Reading an antibody interface on the phosphocarrier protein from Lactonifactor

How does an antibody hold a shallow, mostly helical surface that offers small greasy side chains with charges set among them? The target is the phosphocarrier protein from Lactonifactor, whose family passes phosphoryl groups along during bacterial sugar uptake. At the site, Ala16, Pro18, Gly20, Leu21, Leu47, Val48 and Met51 give a binder little to grip, while Arg17 and Glu24 carry opposite charges that call for partners. His15 and Thr84 lie at the same site.

The binder is an antibody Fv with a heavy chain (HC) and a light chain (LC), each numbered sequentially from its first residue. Every structure and every change in binding described here is a model's computation, not a laboratory observation.

Target sequence: MTEFQYKISDELGFHARPVGLLVELVKGMDTAVTITKDGNTVSADQLVALMTLNVKKGDVITITLEDDCDEAELEKVKKFVEQTF

Starting design, HC then LC: VH: QVQLVQSGAEVKKPGASVKVSCKASGYTSTFSIYSWVRQAPGQGLEWMGVILSPDYIEYAQKLQGRVTMTTDTSTSTAYMELRSLRSDDTAVYYCARERYKYMDVWGQGTTVTVSS VL: DIQMTQSPSSLSASVGDRVTITCRASEDISNELSWYQQKPGKAPKLLIYAADKLQTGVPSRFSGSGSGTDFTLTISSLQPEDFATYYCQQRVGNDTFGQGTKLEIK

Here is the predicted structure of the unmutated complex.
Amino acid sequence: MTEFQYKISDELGFHARPVGLLVELVKGMDTAVTITKDGNTVSADQLVALMTLNVKKGDVITITLEDDCDEAELEKVKKFVEQTF
Amino acid sequence: QVQLVQSGAEVKKPGASVKVSCKASGYTSTFSIYSWVRQAPGQGLEWMGVILSPDYIEYAQKLQGRVTMTTDTSTSTAYMELRSLRSDDTAVYYCARERYKYMDVWGQGTTVTVSS
Amino acid sequence: DIQMTQSPSSLSASVGDRVTITCRASEDISNELSWYQQKPGKAPKLLIYAADKLQTGVPSRFSGSGSGTDFTLTISSLQPEDFATYYCQQRVGNDTFGQGTKLEIK
């Protein structure tokens, strides 16, 4: 299990189009990914669930990958999140 | 190289429905996000909507209630169905791969003709 | 809906000319604008995104500029293959397109 935190810089936080691209990225990976905000955890392959986290600019989220994740998958998710949110 | 291949041309009467398919090919991963755009003869491009997931679709307000967009991830195919066809629905219908900032891969287009 | 108005609706130019096409949004769209090229019988092709970023594989004679409400597509030295119709598209909301600019050979 590997995880990292990220503070949201995007003015709109989680909005549907970039969240949909995150879901697409995660579904193409060999590793399950979850996102946690304020103790609420959802699977990052569920668009509507991610929207229900109500993530806004300035919020800190935790992104978690399963124990079997390789460095390439971790870096892919990390770069996407940093470039998108 | 990713390609989007659409179903063939359709001729329909007013009041009918049409369902256009859009199959992704050229790599092993699956697209799940598609936009649809149409173009009437001699006219500009008109955005119809985007399907972001099976449960999250945005439709152009003009078409709300007449259009349904779906995907089948097992076949990498997107579908757009337009109901209650009118003569002004005559157009070439395009699917495109949706990215946040742009639409980068387009299908070849499907001509739909609505005439009595 | 955000309205996108292109100017001119059509223009004629010669190979080697510098061509400028403009697009105006009815409200501030920041840099959320894309440019597409369409040739007869073909699907549109992405040229520019985020107002000024060149898509991979697009010749460097194409450039974009602008922010807010006023945007410009420039072709620095027109080539025979550039005769087409050009569309802008806003990416802030419901993705409206401009009405198009037809570029014809003089």

In this first working design, HC Ile33 covers Gly20, Leu21 and Glu24, and HC Tyr100 rests on His15 and Pro18. HC Glu58, HC Glu98 and LC Asp95 form salt bridges with Arg17, and HC Arg99 forms one with Glu24.

1. HC Ile33, in CDR-H1, lies against target Gly20, Leu21 and Glu24. Is binding to the target preserved in the isoleucine 33 to threonine variant? Yes, it is predicted to be essentially preserved, and the working design stays as it is. Thr33 keeps only Leu21, while HC Tyr100 picks up contact with Arg17. That new contact may make up for what the smaller, more polar side chain gives away.

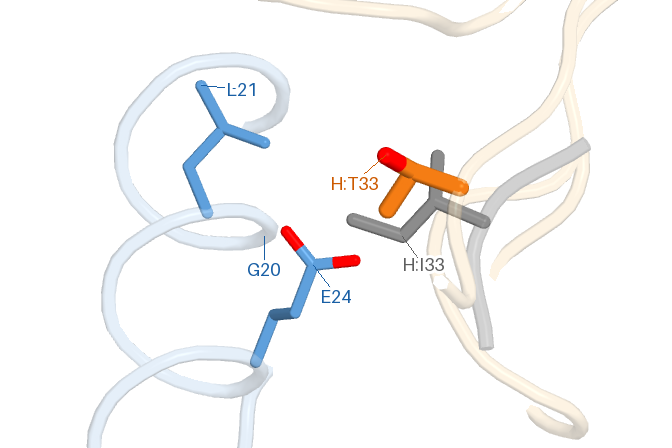
Close-up of HC isoleucine 33 to threonine, with the old side chain gray, the new one orange and target residues Gly20, Leu21 and Glu24 blue. Dashes in these pictures mark polar contacts in a single prediction; the text counts only contacts that most of the models share.

2. LC Asp95, in CDR-L3, forms a salt bridge with target Arg17. Does the substitution of aspartate 95 to tyrosine weaken or strengthen the binder's grip? It weakens it, by a large predicted margin, so Asp95 stays. The model finds no placement for the variant that it trusts, so there are no new contacts to read. A likely reason is that tyrosine has no negative charge to offer Arg17.

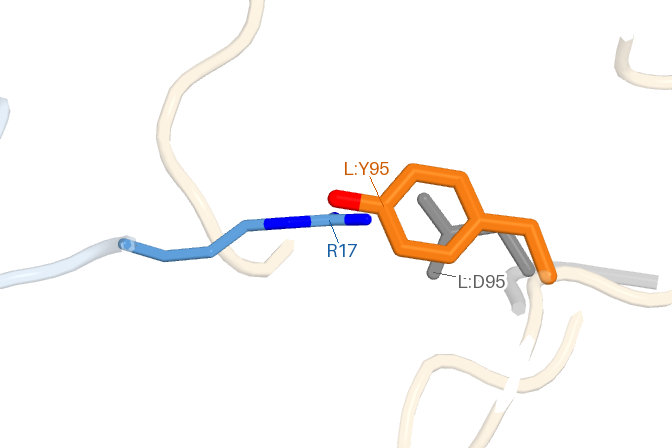
Close-up of LC aspartate 95 to tyrosine, the variant laid onto the earlier design's pose, with target residue Arg17.

3. Return to HC Ile33 and its contacts with Gly20, Leu21 and Glu24. Is isoleucine 33 to phenylalanine worth making? Probably not: binding is predicted to fall far, and isoleucine is kept. Again the model gives no dependable pose. Phenylalanine is greasy too, so the trouble may be its size, with a bulky ring fitting poorly where a smaller side chain sat.

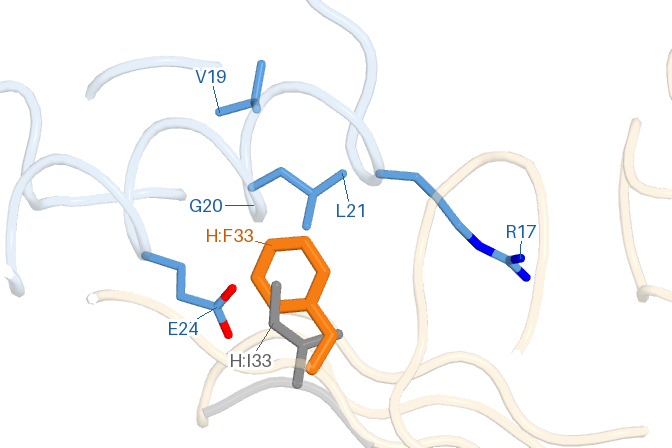
Close-up of HC isoleucine 33 to phenylalanine, the variant laid onto the earlier design's pose, with target residues Arg17, Val19, Gly20, Leu21 and Glu24.

4. This variant carries two substitutions, HC arginine 99 to asparagine and LC arginine 91 to methionine. HC Arg99, in CDR-H3, forms a salt bridge with target Glu24; LC Arg91, in CDR-L3, sits near Arg17, a residue of like charge. Is the pair affinity-enhancing, affinity-reducing or neutral? Affinity-reducing, and strongly so by prediction; neither change is carried forward. No reliable pose emerges. Losing the charge that faces Glu24 could well contribute, but the pair cannot show which substitution does the harm.

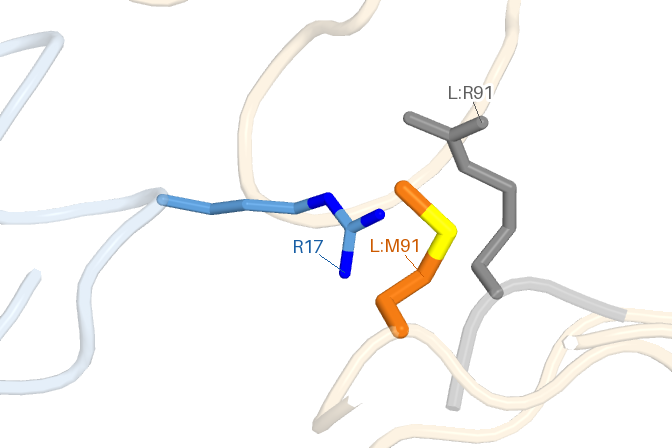
Close-up of LC arginine 91 to methionine, with target residue Arg17.

5. Two more substitutions arrive together: HC phenylalanine 31 to methionine, in CDR-H1, and HC serine 53 to aspartate, in CDR-H2. Phe31 only grazes target Glu24, and Ser53 only grazes Leu47. What is the verdict? Detrimental, with a large predicted loss, so both original residues remain. The variant has no pose worth interpreting. Such light contacts do not explain so large a fall, although a charged aspartate beside greasy Leu47 is a plausible part of it.

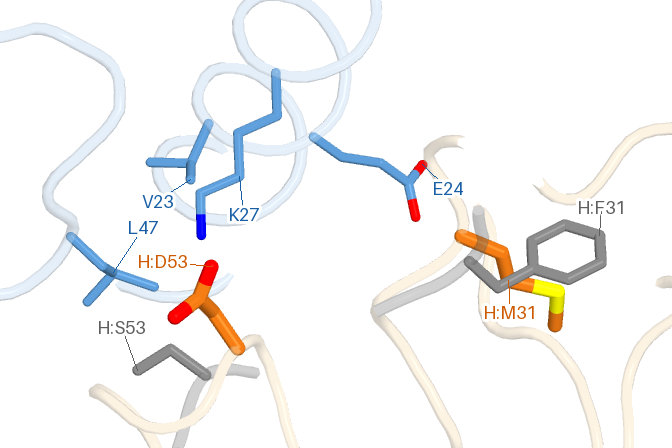
Close-up of HC phenylalanine 31 to methionine and HC serine 53 to aspartate, the variant laid onto the earlier design's pose, with target residues Val23, Glu24, Lys27 and Leu47.

6. Now HC isoleucine 33 becomes leucine while HC glutamate 98, in CDR-H3, becomes aspartate. Ile33 covers Gly20, Leu21 and Glu24; Glu98 both touches Arg17 and forms a salt bridge with it. Does the pair compromise binding relative to the working design? No, it is a predicted improvement, and both substitutions enter the working design. Leu33 touches Arg17, Gly20 and Leu21, Asp98 keeps both of Glu98's interactions, and Tyr100 gains contact with Arg17. Each substitution preserves the character of the side chain, greasy or acidic, but how the gain divides between them is unknown.

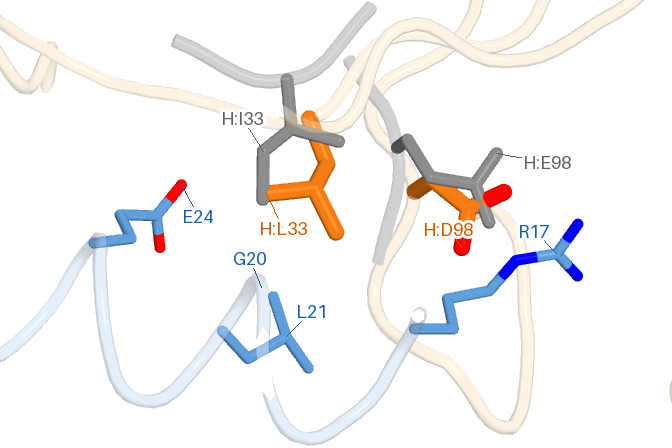
Close-up of HC isoleucine 33 to leucine and HC glutamate 98 to aspartate, with target residues Arg17, Gly20, Leu21 and Glu24.

7. HC Ser32, in CDR-H1, is hydrogen-bonded to target Glu24. Does binding survive in the serine 32 to arginine variant? No, it is predicted to be greatly reduced, and serine stays. The model cannot place this variant with confidence. On charge alone, arginine near Glu24 looks reasonable, so the contacts leave this result unexplained.

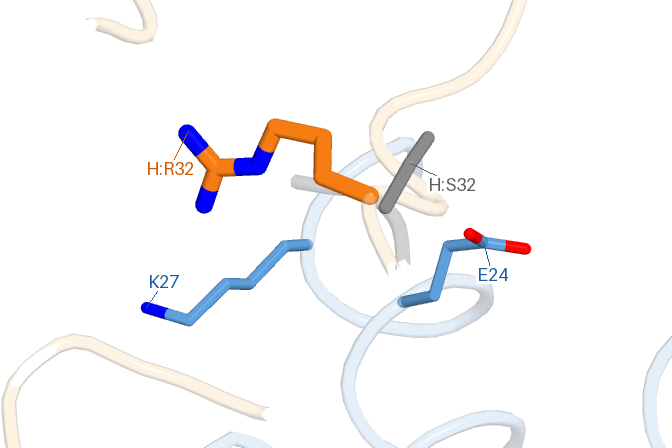
Close-up of HC serine 32 to arginine, the variant laid onto the earlier design's pose, with target residues Glu24 and Lys27.

8. LC Asp95 still forms its salt bridge with target Arg17. Would aspartate 95 to glutamine strengthen the grip or weaken it? It weakens it, again by a large predicted margin, and aspartate is retained. No trustworthy pose is available. Glutamine is polar but uncharged, and tyrosine, also uncharged, fares badly here too; the shared loss of negative charge is the simplest inference.

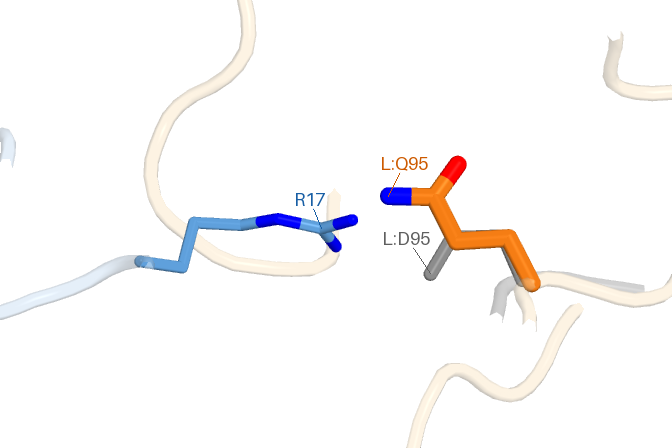
Close-up of LC aspartate 95 to glutamine, the variant laid onto the earlier design's pose, with target residue Arg17.

9. HC Tyr100, in CDR-H3, now touches target His15, Arg17, Pro18 and Thr84, and hydrogen-bonds to Asp10 and His15. Is tyrosine 100 to tryptophan worth making? Probably, yes: a gain in binding is predicted, and Trp100 joins the working design. It touches the same four residues but loses both hydrogen bonds. The larger aromatic surface may more than repay that loss.

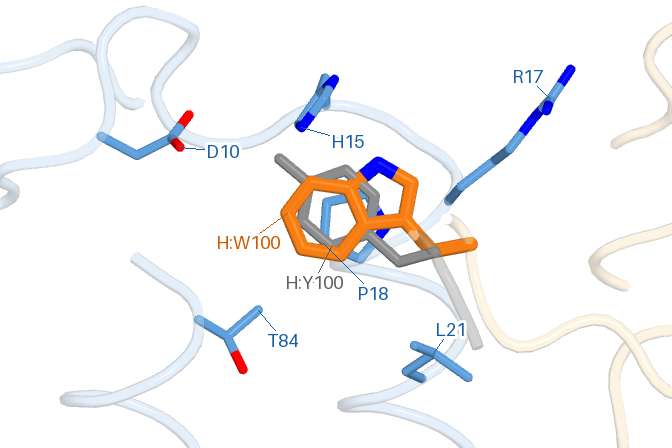
Close-up of HC tyrosine 100 to tryptophan, with target residues Asp10, His15, Arg17, Pro18, Leu21 and Thr84.

10. HC Ser35, in CDR-H1, has no lasting contact with the target. How should serine 35 to aspartate be classed: affinity-enhancing, affinity-reducing or neutral? Affinity-enhancing, by prediction, and Asp35 is carried forward. It forms a salt bridge with Arg17. Nearby, Leu33 gains contact with Glu24 while HC Phe31 gives up its own. The likely benefit is a further negative charge for Arg17.

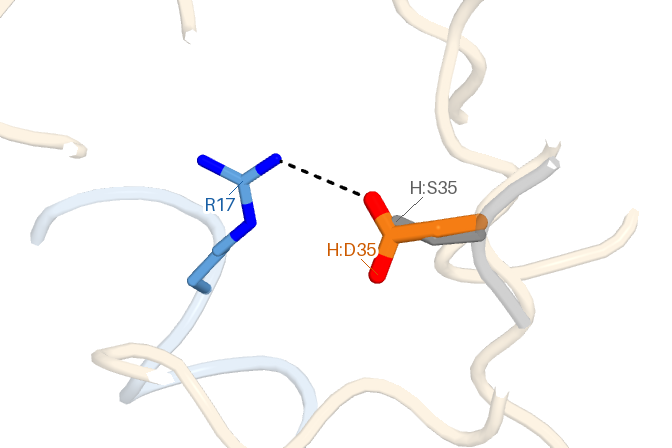
Close-up of HC serine 35 to aspartate, with target residue Arg17.

11. HC Thr30, in CDR-H1, also lacks a steady contact with the target. What is the verdict on threonine 30 to valine? Neutral: predicted binding hardly moves, and threonine stays. Val30 merely brushes Glu24. A small greasy side chain has little to offer a charged residue at such slight contact, which may be why nothing changes.

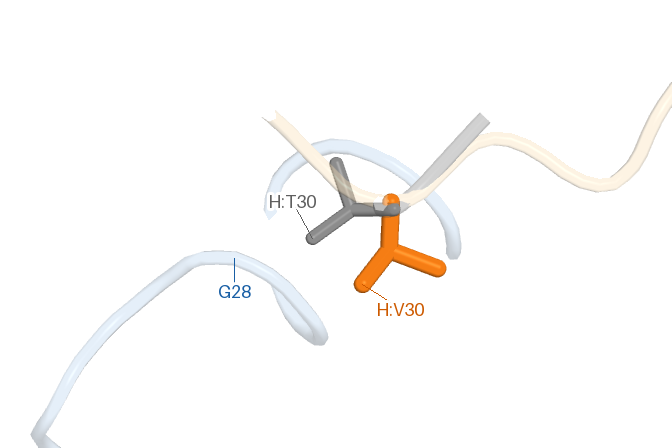
Close-up of HC threonine 30 to valine, with target residue Gly28.

12. HC Arg99 forms a salt bridge with target Glu24. Does arginine 99 to glutamine, made alone, compromise binding? Yes, the model predicts a plain loss, and arginine is kept. Gln99 has only slight contact with Leu21 and Glu24. Phe31 gains contact with Glu24 and Trp100 with Leu21, yet these do not make up the difference. Glutamine's lack of positive charge is the probable cause.

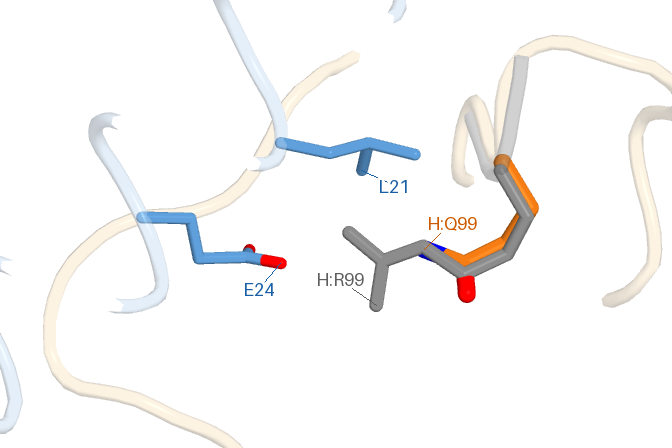
Close-up of HC arginine 99 to glutamine, with target residues Leu21 and Glu24.

13. HC Ser32 now makes only light contact with target Glu24. With Asp35 and Trp100 in place, is binding preserved in the serine 32 to arginine variant? Yes, essentially, by prediction, though with no gain to justify the change, so serine remains. Arg32 touches Glu24 and Lys27, and its backbone hydrogen-bonds to Glu24. Attraction to Glu24 may be offset by the like charge of Lys27. Why the same substitution does so much worse in the earlier design is not clear from the contacts.

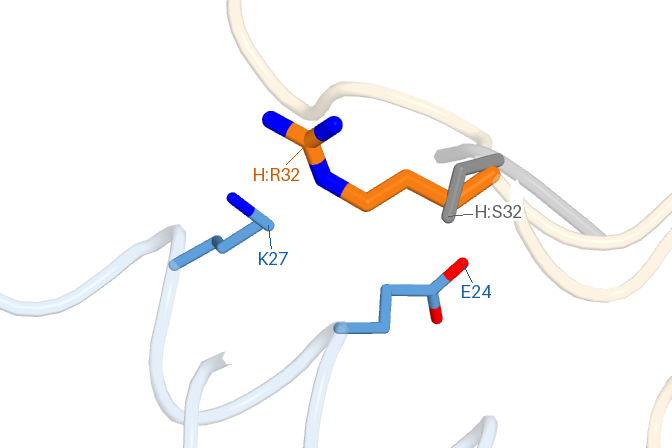
Close-up of HC serine 32 to arginine in the later working design, with target residues Glu24 and Lys27.

14. HC Leu33 now covers target Gly20, Leu21 and Glu24. Does leucine 33 to glycine strengthen or weaken the grip? It weakens it, with a large predicted drop, and leucine stays. The model offers no secure pose. Glycine has no side chain to cover Leu21, which probably matters on a surface with so little else to hold.

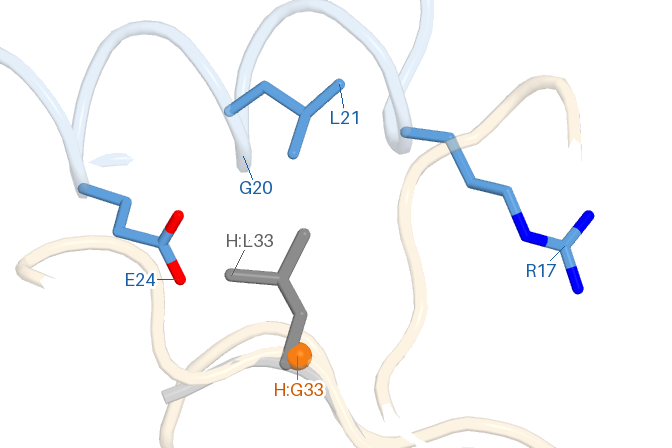
Close-up of HC leucine 33 to glycine, the variant laid onto the earlier design's pose, with target residues Arg17, Gly20, Leu21 and Glu24.

15. Consider HC leucine 33 to proline together with HC aspartate 98 to asparagine. Leu33 covers Gly20, Leu21 and Glu24, and Asp98 forms a salt bridge with Arg17. Is the pair worth making? Probably not; binding is predicted to fall plainly, and neither is adopted. Pro33 keeps Leu21 and Glu24 but not Gly20, while Asn98 just brushes Leu21. Asp35 loses its salt bridge with Arg17, though HC Glu58 forms one, and the side chain of HC Ser29 hydrogen-bonds to the backbone of Glu24. Weaker charge pairing at Arg17 may explain the fall, but the two substitutions cannot be judged separately.

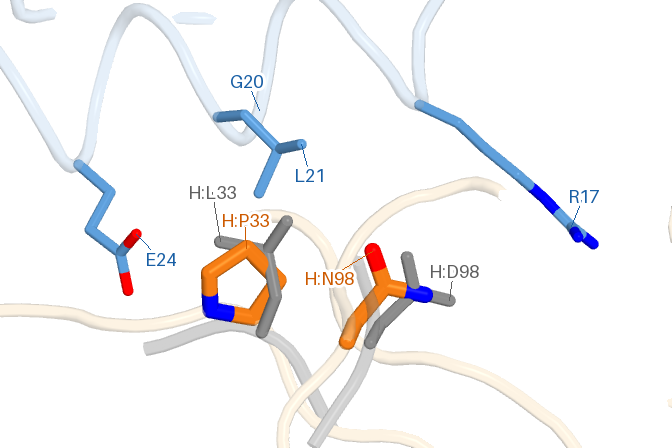
Close-up of HC leucine 33 to proline and HC aspartate 98 to asparagine, with target residues Arg17, Gly20, Leu21 and Glu24.

The best design overall is therefore the one holding HC Leu33, Asp35, Asp98 and Trp100. Its binding is predicted to be far better than that of the starting design, and its modelled interface is confident.

Final design, HC then LC: VH: QVQLVQSGAEVKKPGASVKVSCKASGYTSTFSLYDWVRQAPGQGLEWMGVILSPDYIEYAQKLQGRVTMTTDTSTSTAYMELRSLRSDDTAVYYCARDRWKYMDVWGQGTTVTVSS VL: DIQMTQSPSSLSASVGDRVTITCRASEDISNELSWYQQKPGKAPKLLIYAADKLQTGVPSRFSGSGSGTDFTLTISSLQPEDFATYYCQQRVGNDTFGQGTKLEIK

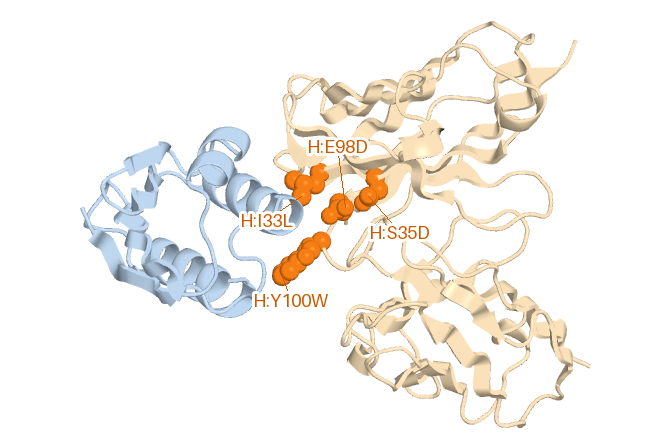
The whole final complex, with the target pale blue, the binder pale orange and the side chains that differ from the start shown as orange spheres.

What, then, does this target want from a binder? The predictions favor surrounding Arg17 with acids: HC Asp35, HC Asp98 and LC Asp95 all pair with it in the final model. The case is firmest at LC 95, where both uncharged replacements fail, and at HC 35, where adding the acid alone helps; at HC 98 the evidence comes only from paired substitutions. Glu24 wants a positive charge, supplied by HC Arg99, and glutamine there is a poor substitute.

HC position 33 favors a mid-sized side chain that reaches Leu21. Leucine serves well, though its gain arrives alongside Asp98, and threonine is tolerated in place of isoleucine; phenylalanine and glycine are both predicted to be costly. HC position 100 favors a broad aromatic ring over His15, Arg17, Pro18 and Thr84. HC Leu52 and Tyr56 cover Ala16, with Tyr56 also reaching Leu47 and Val48, but neither is tested here.

Best avoided are uncharged replacements for the residues that pair with Arg17 and Glu24, and side chains at HC 33 that are too bulky or absent. Arginine at HC 32 brings no predicted gain in either setting, and its cost depends on the rest of the design.